# Designing a minibinder for a phage gp6-like connector protein

The target is the phage gp6-like head-tail connector protein from Eubacteriales.

Target sequence: MKISEINLDIAKEYLRQDDDSDDRIIQLMLDSAKSYVVNFTGTTMEQLDEQEDICLAVLLLLAEFYDNRTIAINDKLNLRFNEMLVSLLGRHSINLL

Starting binder sequence: SERERRRRRRERILDELEPVVKDPSIVRTFREYDNVILEIDDPVERANIAIIIIVYLAKGGDAEEALRRIRAQ

Folding the sequences together gives this model.
Amino acid sequence: MKISEINLDIAKEYLRQDDDSDDRIIQLMLDSAKSYVVNFTGTTMEQLDEQEDICLAVLLLLAEFYDNRTIAINDKLNLRFNEMLVSLLGRHSINLL
Amino acid sequence: SERERRRRRRERILDELEPVVKDPSIVRTFREYDNVILEIDDPVERANIAIIIIVYLAKGGDAEEALRRIRAQ
Repeated sequence: MKISEINLDIAKEYLRQDDDSDDRIIQLMLDSAKSYVVNFTGTTMEQLDEQEDICLAVLLLLAEFYDNRTIAINDKLNLRFNEMLVSLLGRHSINLL
Repeated sequence: SERERRRRRRERILDELEPVVKDPSIVRTFREYDNVILEIDDPVERANIAIIIIVYLAKGGDAEEALRRIRAQ
């Protein structure tokens, strides 16, 4: 499954949400999860779509955002790990994928 | 408990994704490391380590080597 193919209905399926009450928040968390993975790997959405198995990372992160609403609000917490990962794996974003 | 709820949701997501990912062995391998990842209480650390391992596995890399490099930092 490509990351670009993950829509609200798919996200709700994996979160077991049957109604519409959280649709706007779930959509925001899905968009944030995709952006986080793009930024974390230093790639583009088009390159991530070539690595369909990365959908695992997006959906696991979506579940983390859903289970812990504090993560979705405080994006600054990941700066330390992002800097550490870039340092360990090199500076070329395309090499992370 | 919260940790137990988180583990059950993760296991269900992994079970549902295994038949639809390109390489199901990635999910099976990640599951072995996810047992250790889920013991991490900090959600940012948990998420970042999971993403690193998934990226390495998607590139055909060795998840043990990825963890060694992270720990050596």

Nothing here has been measured in an assay: all structures and all effects on binding are a model's predictions.

## Helix 3 and the target's aromatic patch

The first design puts leucine in place of Ile51, on the binder's third helix, and is predicted to impair binding severely. Isoleucine rests against the target's Tyr36 and Phe40, whereas with leucine the model finds no reliable binding arrangement. The two are isomers, so shape seems to matter in this setting. The starting binder remains the reference, the best design so far and the basis for the next edit.

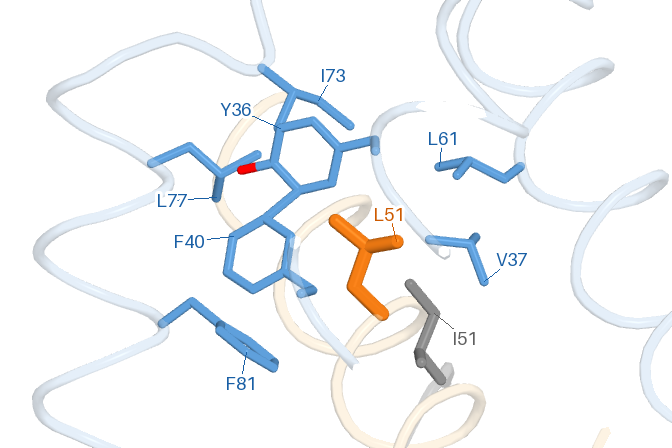
Leucine (orange) in place of Ile51 (gray), with target residues in blue, including Tyr36, Phe40 and Leu61. The close-ups each come from a single predicted structure, whose polar contacts are dashed; the discussion ignores those that don't recur across predictions.

Alanine in place of Ile51 is also predicted to be very damaging. Again no dependable complex emerges, perhaps because a lone methyl group cannot reach the target's two aromatic rings.

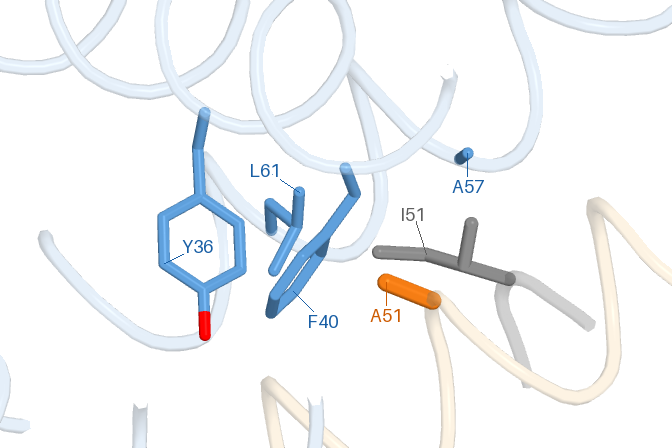
Alanine in place of Ile51, near the target's Tyr36, Phe40, Ala57 and Leu61.

Tryptophan in place of Val44, near the start of the same helix, is predicted to be tolerated. Contact moves from the target's Leu77 to its Tyr36, apparently an even trade, and the reference keeps valine.

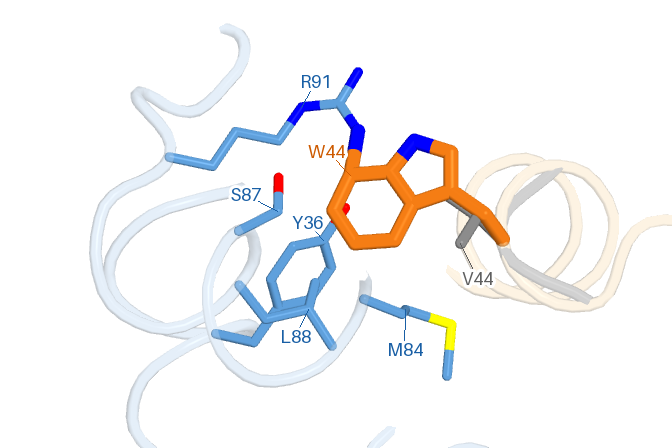
Tryptophan in place of Val44, with the earlier binder overlaid on the new pose, near target Tyr36, Met84 and Leu88.

## Around the target's Glu64 and Asp67

With serine in place of Arg10, on helix 1, the predicted effect is negative. Arginine lies against the target's Leu60 and forms a salt bridge with its Glu64; short, neutral serine only grazes the leucine. The lost charge pair is a likely cause, though binder Arg9 also loses its hydrogen bond to the target's backbone.

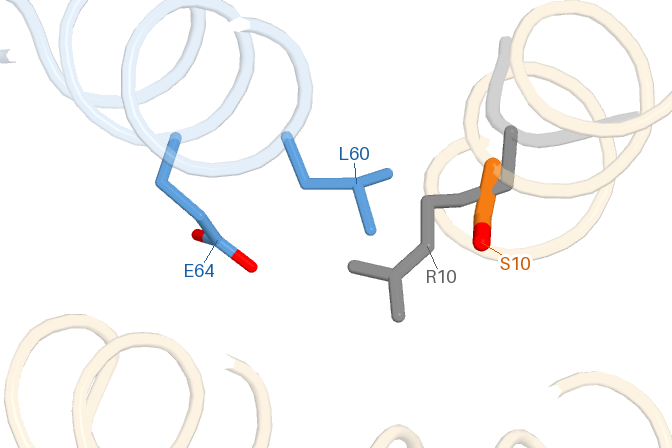
Serine in place of Arg10, beside the target's Leu60 and Glu64.

Isoleucine in place of Ala50, on helix 3, is predicted to improve binding. Alanine has no lasting contact with the target, while isoleucine reaches its Leu60 and Glu64, plausibly filling a gap with nonpolar surface. Elsewhere, binder Lys22 gains a salt bridge to target Glu52, and binder Lys59 loses a hydrogen bond. This design becomes the reference, carrying Ile50 forward.

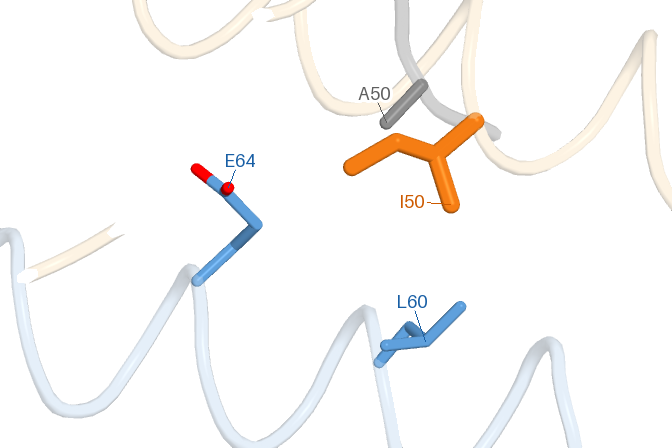
Isoleucine in place of Ala50, beside the target's Leu60 and Glu64.

Lysine in place of Arg10 is predicted to impair binding. It retains both the contact with target Leu60 and the salt bridge to Glu64, so its own contacts do not explain the result. Nearby packing changes, with binder Ile13 leaving target Leu60 and binder Leu14 meeting it. Positive charge alone seems insufficient, and arginine stays.

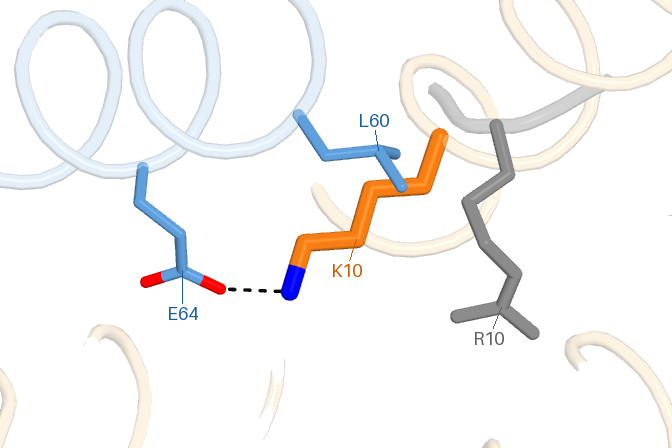
Lysine in place of Arg10, with the target's Leu60 and Glu64.

Glutamate in place of Arg46, on helix 3, has a strongly negative predicted effect. Arginine forms a second salt bridge to the target's Glu64, and after the edit the binder cannot be placed with any certainty. Reversing the charge probably turns attraction into repulsion.

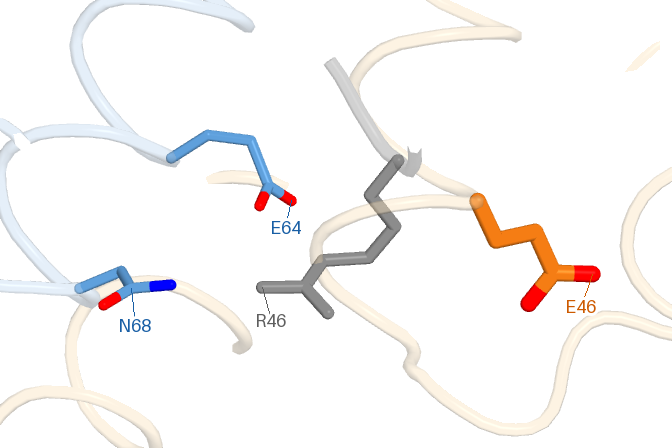
Glutamate in place of Arg46, overlaid on the reference pose beside target Glu64 and Asn68.

Histidine in place of Arg9, on helix 1, is predicted to be highly damaging. Arginine ties several target residues together: it hydrogen-bonds to the Leu15 backbone, lies along Ala63 and Tyr66, and pairs with the charge of Asp67. Histidine touches only Asp67, making a hydrogen bond, and the binder shifts. Shorter and mostly uncharged, it seems unable to span this site.

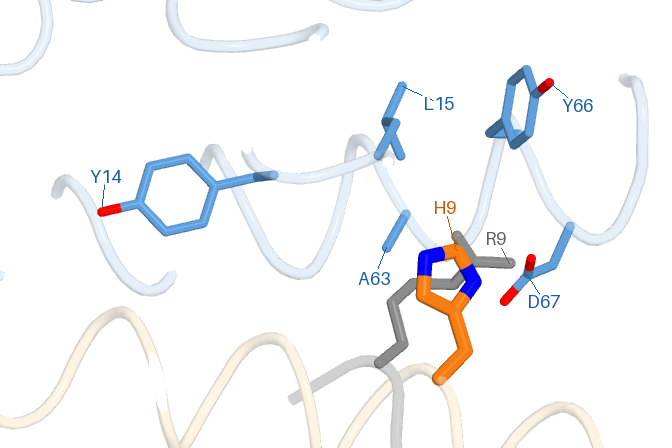
Histidine in place of Arg9, among the target's Tyr14, Leu15, Ala63, Tyr66 and Asp67.

## The nonpolar face and its borders

Asparagine in place of Val44 is predicted to leave binding about the same. In the current reference, valine touches the target's Met84; asparagine merely brushes its Tyr36, Ile73 and Asn74. Nonpolar contact here appears dispensable, though new packing elsewhere may compensate. The edit is not kept.

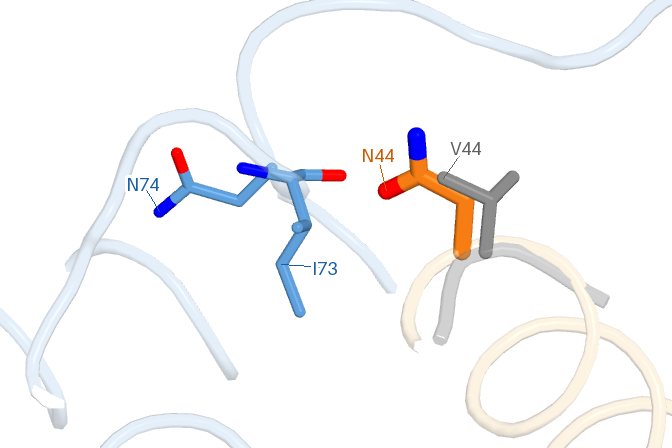
Asparagine in place of Val44, with the earlier binder overlaid on the new pose, near target Ile73 and Asn74.

For methionine in place of the binder's Ile54, on helix 3, the predicted effect is negative. Both side chains meet the target's Leu56 and Ala57, and methionine adds Leu60. However, binder Lys22 loses its salt bridge and binder Arg9 leaves target Tyr66. The longer, more flexible chain may seat the helix less well despite its extra contact.

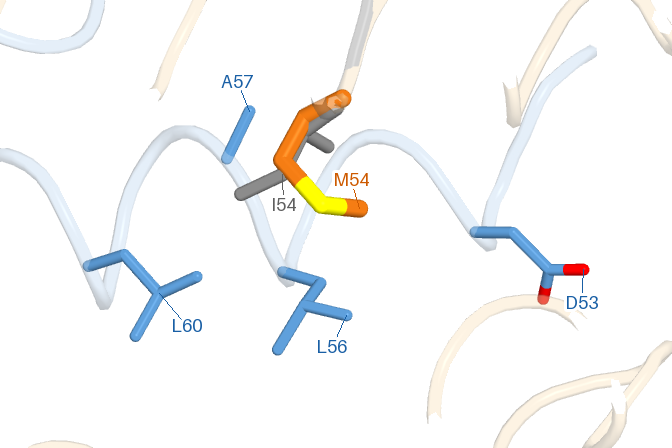
Methionine in place of binder Ile54, near the target's Asp53, Leu56, Ala57 and Leu60.

Arginine in place of Val21, in the loop after helix 1, is predicted to impair binding greatly. Valine sits against the target's Asp53, and the arginine variant has no well-defined docking position. An acidic neighbor does not guarantee a useful salt bridge: the long side chain may crowd this loop, where the backbone of binder Lys22 and Asp23 hydrogen-bonds to that aspartate.

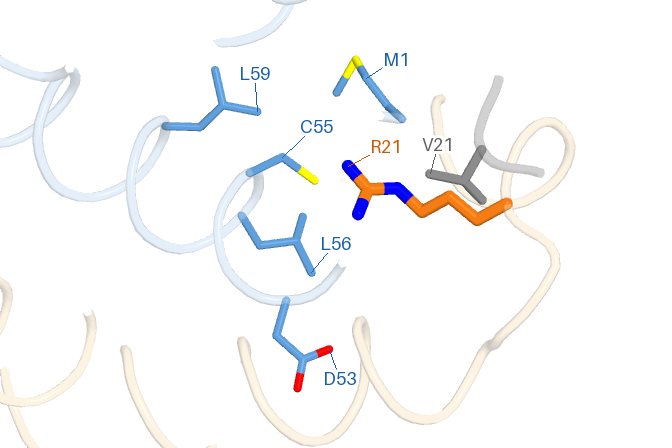
Arginine in place of Val21, near the target's Asp53, Cys55, Leu56 and Leu59.

Leucine in place of Glu16, on helix 1, is predicted to be tolerated. It keeps the contact with the target's Tyr14 but gives up the salt bridge to its Arg16. This charge pair seems to contribute little, or leucine's packing on the ring offsets its loss. The reference is unchanged.

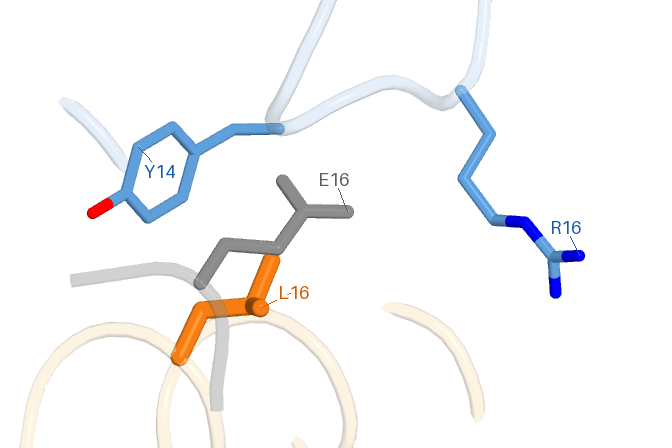
Leucine in place of binder Glu16, beside the target's Tyr14 and Arg16.

Glycine in place of Phe30, on helix 2, is predicted to be severely damaging. The phenyl ring leans on the target's Leu60, and without it the model yields no trustworthy complex. Glycine removes the side chain and favors helices poorly, so the binder's own fold may suffer too.

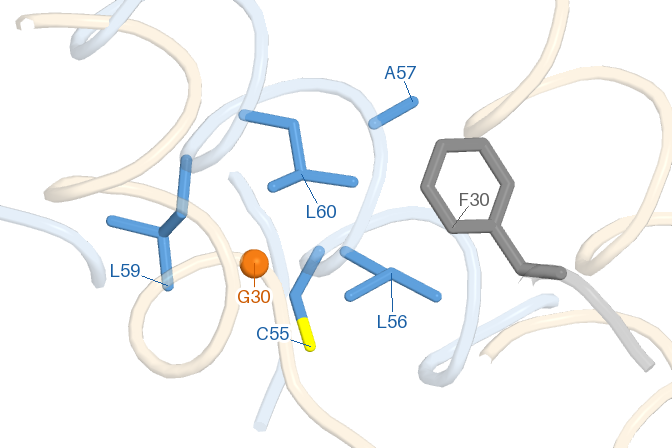
Glycine in place of Phe30, overlaid on the reference pose near target Leu56, Leu59 and Leu60.

## Along the length of helix 3

Phenylalanine in place of Val44 has a neutral predicted effect and is not carried forward. The ring meets the target's Ile71 and Phe81, whereas valine meets its Met84. With aromatic and polar replacements faring alike, this position appears to decide little.

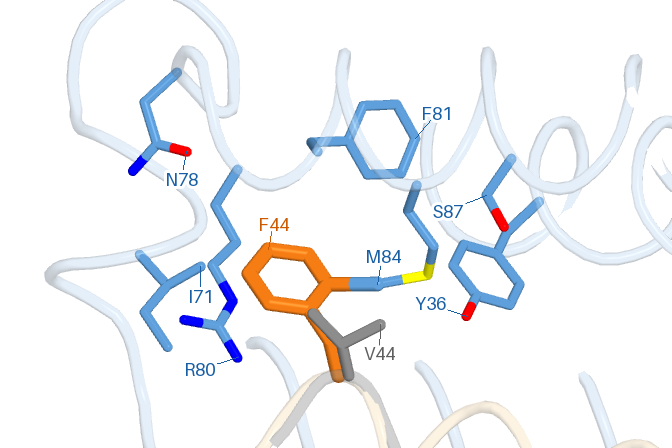
Phenylalanine in place of Val44, near the target's Ile71, Phe81 and Met84.

Tryptophan in place of Ile51 is predicted to impair binding sharply. Isoleucine nestles among the target's Tyr36, Phe40 and Leu61. Tryptophan keeps the two aromatics but exchanges Leu61 for Val37 and Ile73, while the binder moves and loses its Lys22 salt bridge. The indole is probably too bulky to fit without displacing the binder.

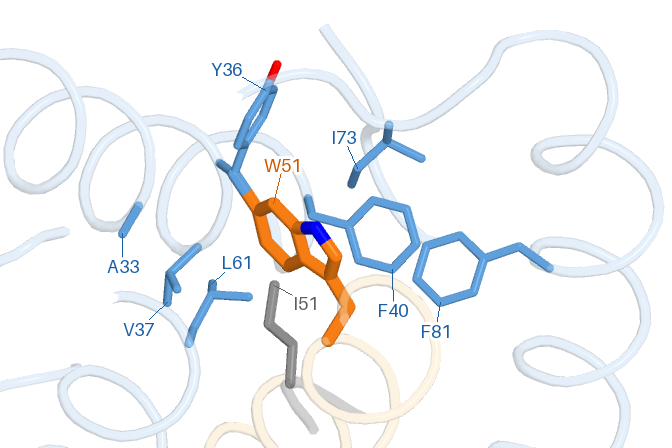
Tryptophan in place of Ile51, with the earlier binder overlaid on the new pose, among target Tyr36, Val37, Phe40, Leu61 and Ile73.

Isoleucine in place of Ala58, toward the end of helix 3, is predicted to be advantageous. Alanine touches only the target's Ile54, while isoleucine also reaches its Gln51 and Asp53. The broader packing seems to outweigh contacts lost by binder Arg9 and Leu14. This design, with both Ile50 and Ile58, becomes the reference.

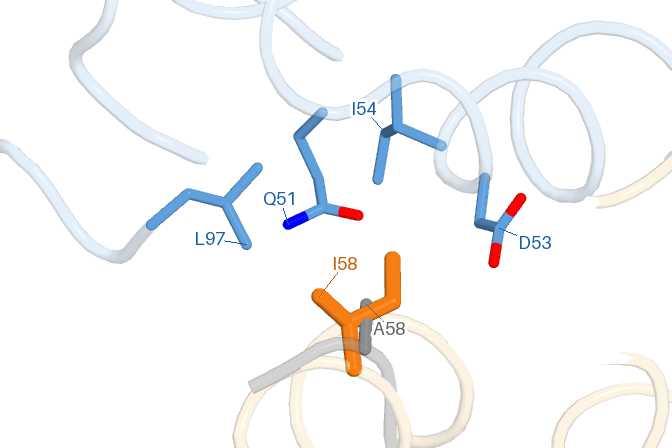
Isoleucine in place of Ala58, with the earlier binder overlaid on the new pose, near target Gln51, Asp53 and Ile54.

Leucine in place of Ile51, now made on this reference, is predicted to be tolerated. It keeps the target's Tyr36 and Phe40 and trades Leu61 for Val37, with no gain, so isoleucine stays. The same edit is predicted to be very damaging in the starting binder. Perhaps Ile50 and Ile58 together steady the interface enough to absorb a small change of shape.

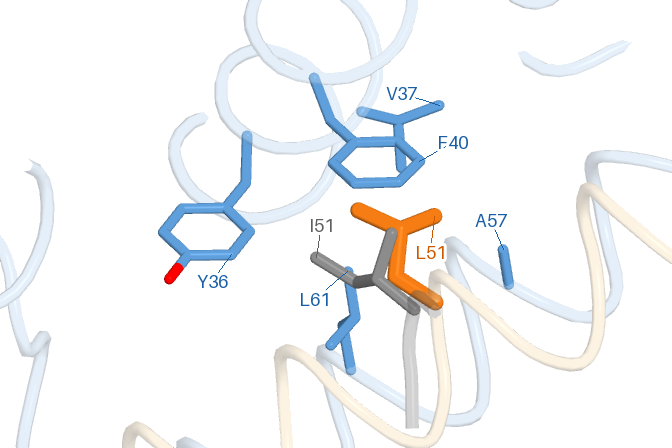
Leucine in place of Ile51, among the target's Tyr36, Val37, Phe40, Ala57 and Leu61.

## The whole interface

The best design has isoleucine in place of both Ala50 and Ala58, and is predicted to bind far better than the starting binder.

Final sequence: SERERRRRRRERILDELEPVVKDPSIVRTFREYDNVILEIDDPVERANIIIIIIVYLIKGGDAEEALRRIRAQ

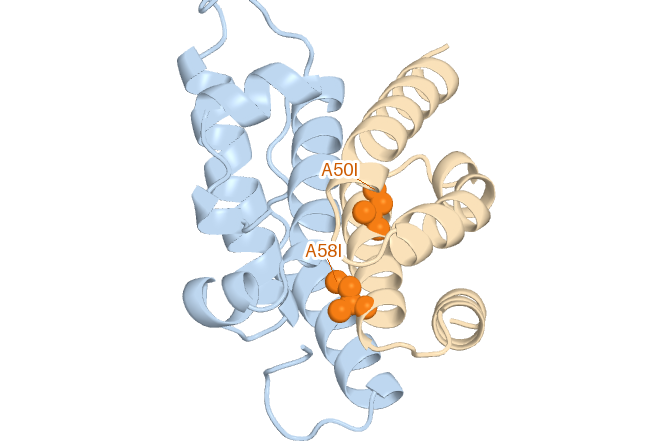
The final complex, with the target pale blue, the binder pale orange and the side chains that differ from the start as orange spheres.

The predictions favor a binder that offers arginines to the target's acidic patch: Arg9 for Asp67 and the Leu15 backbone, and Arg10 and Arg46 for Glu64. Along helix 3 they favor medium-sized, branched nonpolar side chains. Binder Ile50 meets target Leu60 and Glu64, binder Ile51 meets Tyr36 and Phe40, binder Ile54 meets Leu56 and Ala57, and binder Ile58 covers the surface around Asp53. They also favor keeping the binder's aromatic Phe30 and compact Val21, though each is compared with only one drastic replacement. Binder position 44 accepts varied side chains, and position 16 accepts leucine.

On the binder, the predictions argue against replacing those three arginines, even with lysine at 10, and against methionine at 54, arginine at 21 and glycine at 30. At 51 they disfavor both very small and very bulky side chains, and accept leucine only in the design that already carries Ile50 and Ile58.